# Swaps in a nanobody against a thymidylate kinase-like protein

The target is a thymidylate kinase-like domain-containing protein from Bacillaceae, and the binder is a 124-residue nanobody (VHH). The structures here are models, and every effect on binding is a prediction drawn from them, not a measurement.

Target sequence: MEMIILEGNECCFKSTVASKLNEKLDYPIIKGSSFELAQCNNEELYKHFIEFAKNKNVIMDRFIYSNQVYATLYKDYAILTDTQRKSIEEMVFDKAKVYYLYAPDEVIKKRIKSRGDEYVELDMVSKISEMYEQVMFQSGLKLRMLDTNEMTSDEIVEVILADI

Starting design: QVQLQESGGGLVQAGGSLRLSCTVSGRLSDTSALGWFRQAAGKGREFVAAMEWYYGSAYHTDSVKGRFTISKDSAKNTMYLQMNSLKPEDTAVYYCAHRDSLWNLGNIEGYDNWGQGTQVTVSS

Modelled complex:
Amino acid sequence: MEMIILEGNECCFKSTVASKLNEKLDYPIIKGSSFELAQCNNEELYKHFIEFAKNKNVIMDRFIYSNQVYATLYKDYAILTDTQRKSIEEMVFDKAKVYYLYAPDEVIKKRIKSRGDEYVELDMVSKISEMYEQVMFQSGLKLRMLDTNEMTSDEIVEVILADI
Amino acid sequence: QVQLQESGGGLVQAGGSLRLSCTVSGRLSDTSALGWFRQAAGKGREFVAAMEWYYGSAYHTDSVKGRFTISKDSAKNTMYLQMNSLKPEDTAVYYCAHRDSLWNLGNIEGYDNWGQGTQVTVSS
């Protein structure tokens, strides 16, 4: 029973990797997006993550770590407490593998520009990457960090498939 | 049993470059990873970079991304840290370390074999 958790900044191949994993495994993709949860209070947020934690044989596109990253940077955003995060990690410990997909900040900025997005997000690229490093290094789950500047999405998928 | 020896440290001016080497004696496997850590005077040891030995995947901490590059030479059983655009803040003793797990490479607690360290001093 597997829970494949994909985390990372903008333009780090999360959606592409999720889609390719779905094609190979027939695991549903579930978005643990902090955007959809942005209006929750703490108790509602925690209940949502408990429900996510019950899933097995799934691909999580973002999870509790995305909440911590974005809620720390945006103060109006509800955040899981340390105790709540630890509880969620304990629920999924035996099934979860976390894949932090990253790239150098300048590579991310270039990818965002190629996509044609607004420049406002460029100011946040470095802050988000720094926060992800802090958050991911504190994870109590199995974690691999995969460089999307050095690896293609196909290579990343093959690494993940070899781990399960 | 894995043994590690660092070399290549020294004194360099800000903006300069150094390449550190970590020579490994003993057996490395497909679950081996190697890391670079550094310790500035009066501070704790901190993560710099790590790589999976067999698979080659690498990670660099944000403060060194774009300036430092971890690499290996499998024939020489040696890992490197190429350090470019050095800053006075990079002054530290640099240690290489080994772990027998590909998971959580940033966690210092998982590394159980350490080199003796090599001093890097960056003058302004």

Residues are numbered sequentially along each chain, without an antibody numbering scheme.

The starting design meets the target through CDR2, CDR3 and part of the framework. In CDR3, W103 lies against target K97, Y99, K142, L143, R144 and D163. Beside it, binder L102 rests on target R144, and binder N104 hydrogen-bonds to the backbone of target L141 and L143.

In CDR2, E52 forms a salt bridge with target R144. Binder Y59 sits among target Y100, Y102, F137 and M145, and both A58 and Y59 make backbone hydrogen bonds to target Y102. From the framework, F47 touches target F137, while T61 and D62 reach target E133, with D62 also contacting target E130.

Each design is compared with the parent sequence, meaning the best one so far.

## Y59D

The Y59D swap in CDR2 is predicted to be strongly deleterious. The tyrosine lies against target Y100, Y102, F137 and M145, a largely aromatic and hydrophobic surface. With aspartate, the model cannot place the binder reliably, so there are no new contacts to read. A likely cause is the cost of stripping water from a carboxylate beside nonpolar groups. The starting design remains the parent sequence.

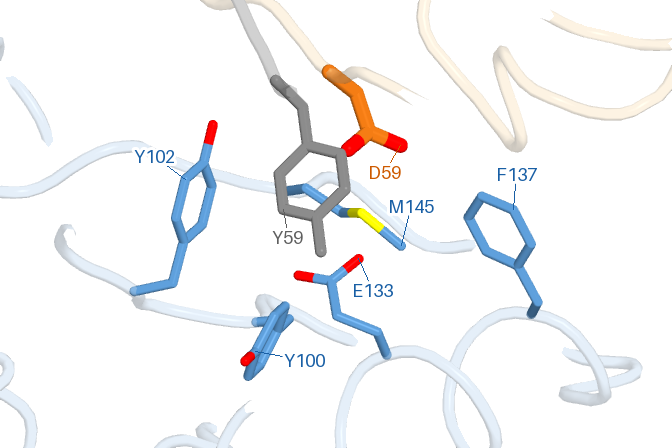
Y59D beside target Y100, Y102, E133, F137 and M145, with the old side chain in gray, the new one in orange and target residues in blue. The close-ups each come from a single predicted structure, whose polar contacts are dashed; the text follows the consensus of the predictions, so the two can differ.

## D112A

D112A, in CDR3, is predicted to be neutral. Neither the aspartate nor the alanine keeps up a contact with the target, which fits the lack of an effect. The swap is not carried forward.

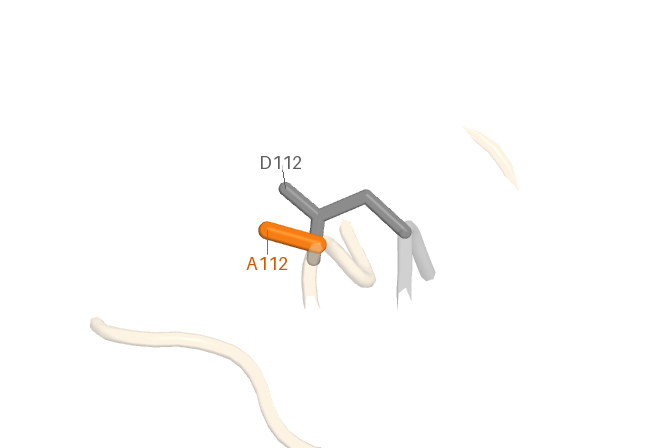
D112A, with no target residue near enough to be drawn.

## N104K

With N104K in CDR3, the design scores far below the parent sequence. The asparagine rests against target L143 and hydrogen-bonds to the backbone of target L141 and L143, while its own backbone also pairs with that of L143. The lysine design has no dependable binding pose. A short amide can donate and accept hydrogen bonds close to the main chain, and a long, charged lysine probably cannot reproduce that fit. N104 stays.

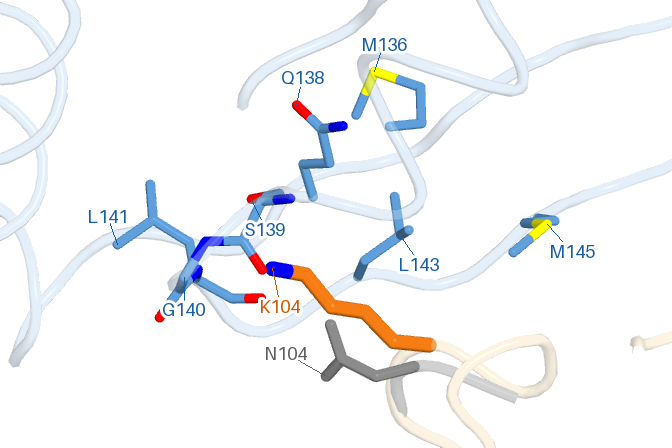
N104K laid onto the parent's pose, with target residues including S139, L141, L143 and M145.

## T31K

The CDR1 swap T31K is expected to enhance affinity by a large margin. Neither threonine nor lysine has a lasting target contact here, and the changes appear elsewhere. Binder Y55 now touches target V159, binder S57 hydrogen-bonds to the backbone of target D147, and framework K65 reaches target E133. Meanwhile, binder Y59 no longer leans on target Y100 and Y102, and binder T61 loses its hydrogen bond to target E133.

The binder seems to settle a little differently on the same site. Added positive charge may suit a region with several acidic residues, or the swap may influence neighboring loops, but the contacts do not establish the cause. The T31K design becomes the parent sequence.

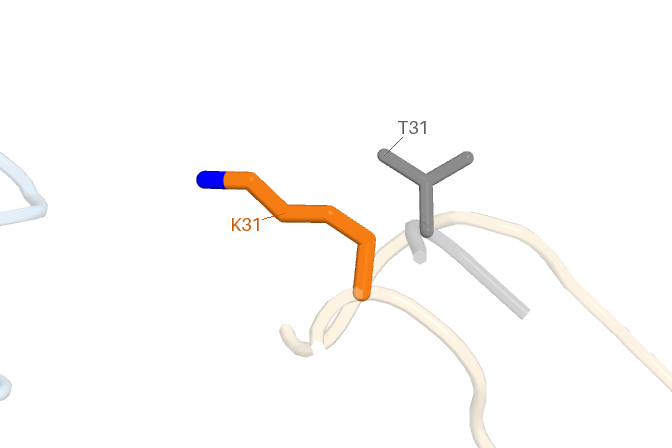
T31K, which has no target residue within drawing range.

## W103Q

W103Q in CDR3 is expected to reduce affinity sharply. The tryptophan spans target K97, Y99, K142, L143, R144 and D163, and with glutamine the model finds no convincing placement for the binder. An indole ring offers a broad face to aromatic neighbors and to the aliphatic stems of lysine and arginine. Glutamine is smaller and more polar, and presumably cannot cover this patch. The parent sequence keeps W103.

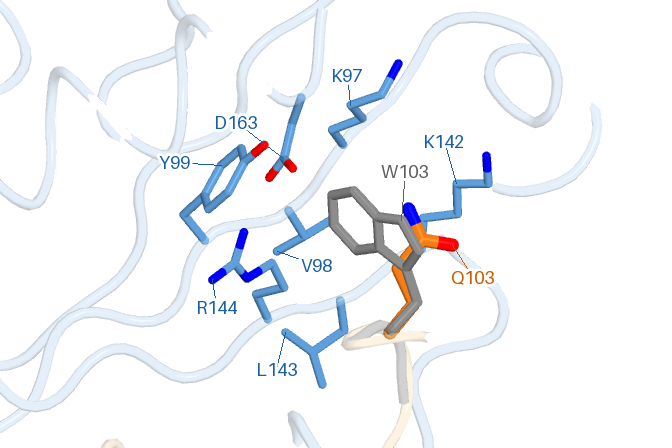
W103Q superimposed on the parent's pose, among target K97, V98, Y99, K142, L143, R144 and D163.

## N104D

Swapping in aspartate, N104D, is predicted to be highly deleterious. The new residue keeps the hydrogen bonds to the backbone of target L143, but loses the bond to target L141 and the close packing with L143.

Aspartate has nearly the shape of asparagine, yet its side chain normally cannot donate a hydrogen bond to a backbone carbonyl, and it brings a charge. Taken with N104K, this suggests that the position needs a compact, neutral amide. The swap is dropped.

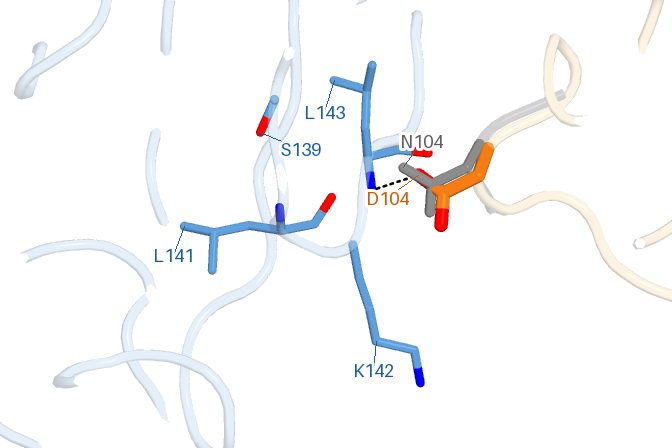
N104D next to target S139, L141, K142 and L143.

## Y59I

The Y59I design scores about level with the parent sequence. In the T31K background, the tyrosine touches target E133, F137 and M145. Isoleucine gives up E133 but keeps the hydrophobic partners. The aromatic ring and hydroxyl therefore seem dispensable, provided the replacement is nonpolar, which aspartate is not. With no predicted gain, Y59 is retained.

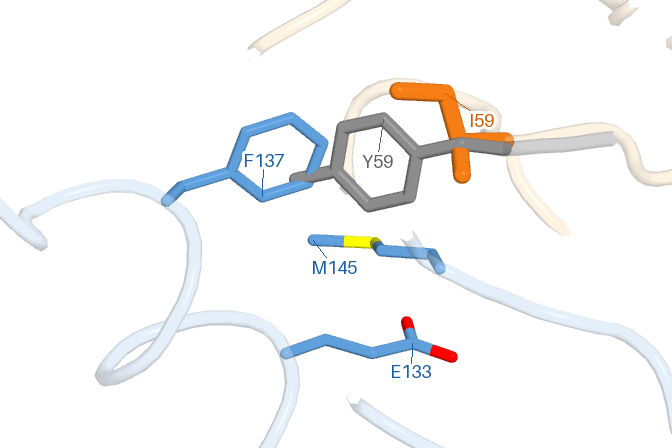
Y59I with target E133, F137 and M145.

## Y55G

Y55G, in CDR2, is expected to reduce affinity. The tyrosine rests against target M151 and V159, whereas glycine has no persistent target contact. Binder Y59 also loses touch with target F137. Removing the ring probably uncovers a hydrophobic patch, and glycine may loosen the loop as well. The parent sequence is unchanged.

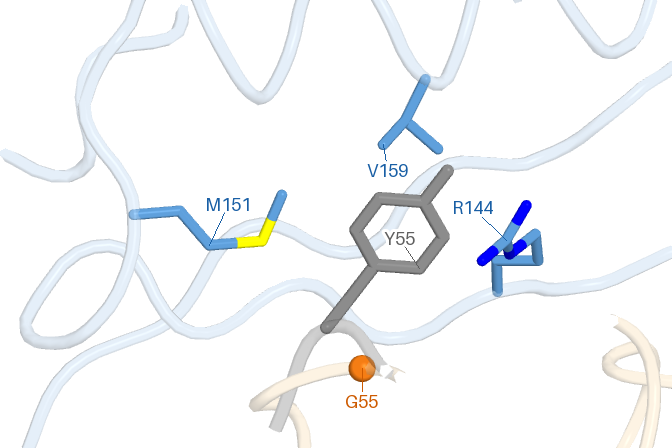
Y55G near target R144, M151 and V159.

## E52D

The E52D swap in CDR2 scores far below the parent sequence. Both glutamate and aspartate form a salt bridge with target R144, so the contacts alone do not explain the drop. Aspartate is shorter by one methylene and may reach the arginine only with poorer geometry or some strain in the loop. Conserving the charge is not enough in this model, and E52 stays.

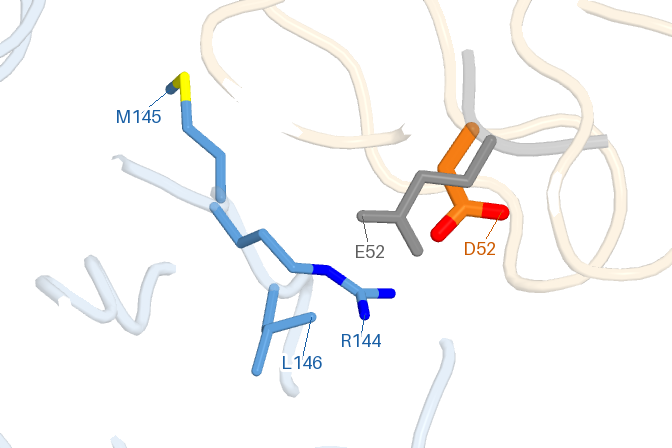
E52D alongside target R144, M145 and L146.

## L102R

In CDR3, L102R is predicted to be deleterious. The leucine lies along target R144. Arginine keeps that contact and adds a salt bridge to target D163, but it also brings its positive charge near that of R144. Repulsion and the loss of a nonpolar partner for the R144 stem may outweigh the new ion pair. The swap is not kept.

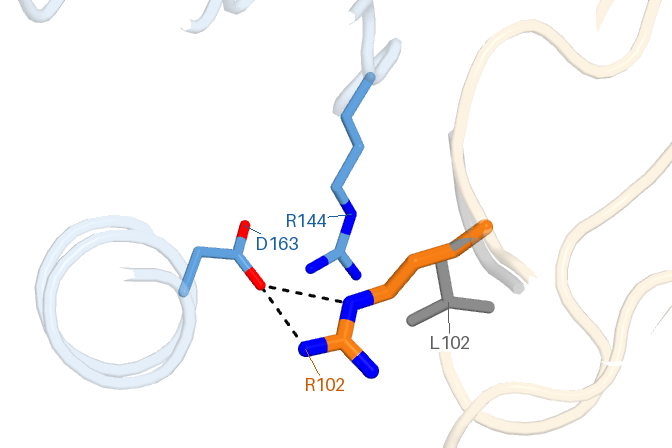
L102R with target R144 and D163.

## L102E

The opposite charge, L102E, is expected to reduce affinity greatly. Glutamate still touches target R144, as leucine does, but forms no salt bridge with it and sits near the negative charge of target D163.

The wider interface also drifts toward its starting arrangement. Binder Y59 regains target Y102, and binder T61 and D62 hydrogen-bond to target E133. The contacts that came with T31K, from binder Y55, S57 and K65 to target V159, D147 and E133 respectively, disappear. With R144 and D163 both nearby, either charge at binder position 102 seems to meet a repelling neighbor. Leucine remains.

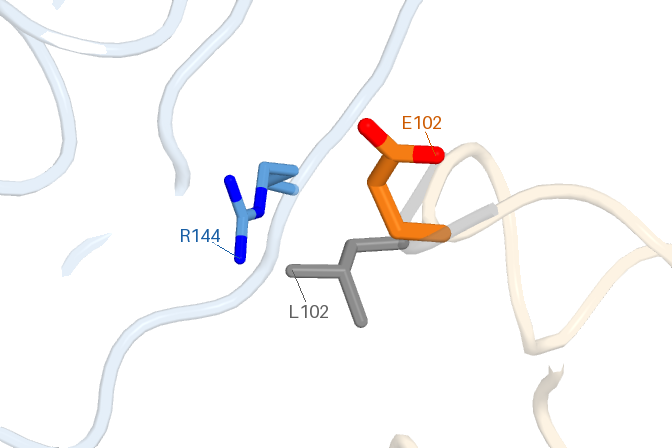
L102E beside target R144.

## Y54K

Y54K in CDR2 is predicted to be beneficial. Neither residue holds a contact with the target. The adjacent binder Y55 gains a contact with target E155, while binder N104 loses its packing against target L143 but retains its hydrogen bonds.

As with T31K, the effect appears indirect. The lysine may help position Y55 or complement the acidic surface at a distance, though neither explanation is tested. The swap is carried forward, making T31K/Y54K the parent sequence.

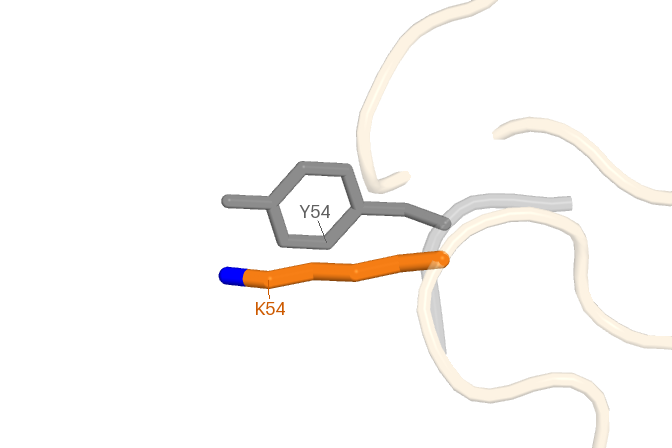
Y54K, with no target residue close enough to appear.

## L102T

The L102T design scores below the new parent sequence. Threonine preserves leucine's contact with target R144 and adds a hydrogen bond to it, and binder N104 again nestles against target L143. These additions bring no predicted benefit.

Threonine is uncharged, so repulsion cannot account for every loss at this position. A reading that fits arginine, glutamate and threonine alike is that leucine's nonpolar bulk suits the stem of R144 better than a polar group does. L102 stays.

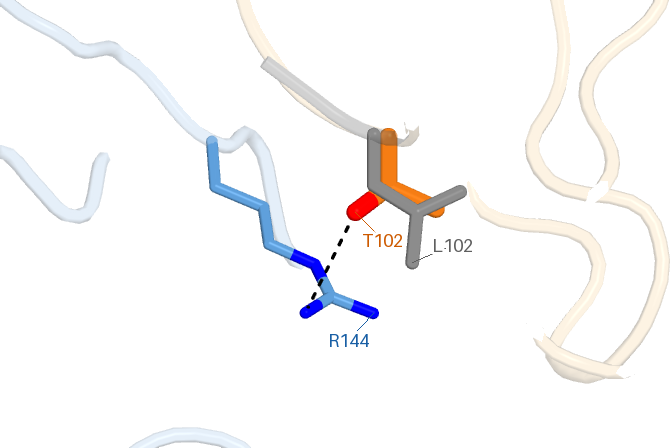
L102T against target R144.

## W103V

W103V is predicted to be severely deleterious. The binder adopts a different pose, in which valine touches target D76 and Y77 in place of the tryptophan's patch around target Y99, L143 and R144. Since both polar glutamine and nonpolar valine fare poorly, the size and flat shape of the indole probably matter beyond its hydrophobicity. The swap is discarded.

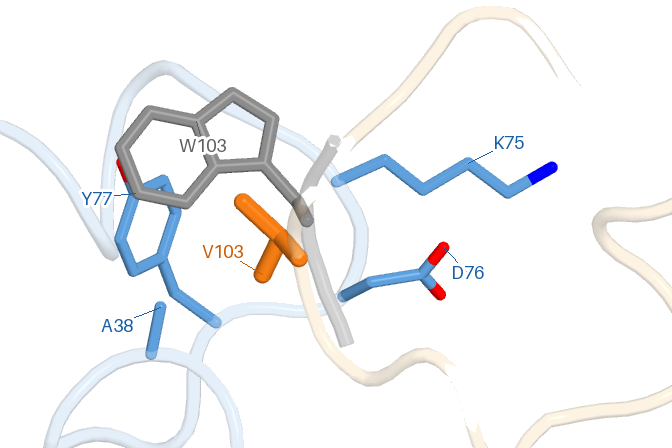
W103V with the parent binder laid onto the new pose, near target A38, K75, D76 and Y77.

## Y59V

Y59V is predicted to leave affinity essentially unchanged. In this parent sequence the tyrosine contacts target F137 and M145, and valine reaches only M145. Together with isoleucine and aspartate, this suggests that the position accepts smaller hydrophobic side chains but not a negative charge. Y59 is kept.

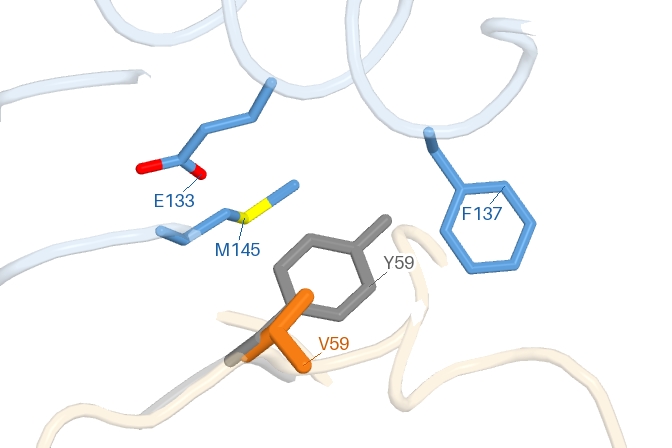
Y59V near target E133, F137 and M145.

## The final design

The best design is T31K/Y54K, which scores far above the starting design and has a confidently modeled interface.

Final sequence: QVQLQESGGGLVQAGGSLRLSCTVSGRLSDKSALGWFRQAAGKGREFVAAMEWKYGSAYHTDSVKGRFTISKDSAKNTMYLQMNSLKPEDTAVYYCAHRDSLWNLGNIEGYDNWGQGTQVTVSS

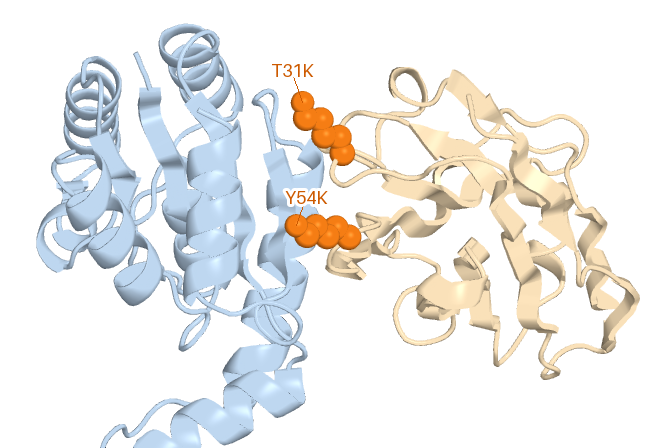
The final complex, with the target in pale blue, the binder in pale orange and the side chains changed by T31K/Y54K as orange spheres.

## What this target wants from a binder

The predictions favor a binder built around target L141 to R144. Binder position 103 calls for tryptophan's broad ring, and position 104 for asparagine's neutral amide against the target backbone. Target R144 is best served by a glutamate at binder position 52 and a nonpolar leucine at 102.

CDR2 extends the interface. The models favor keeping binder Y55 over target M151, E155 and V159, and a hydrophobic residue at binder position 59 near target M145, where tyrosine, isoleucine and valine perform similarly. Binder S57, A58 and K65 add polar links to target D147, Y102 and E133 respectively, though no swap tests them. Lysines at binder positions 31 and 54 are favored despite making no lasting contact.

The predictions argue against shrinking W103 or Y55, shortening E52, placing aspartate at 59, charging 104, or putting a charged or polar residue at 102. On this surface, an extra salt bridge or hydrogen bond does not by itself raise predicted affinity.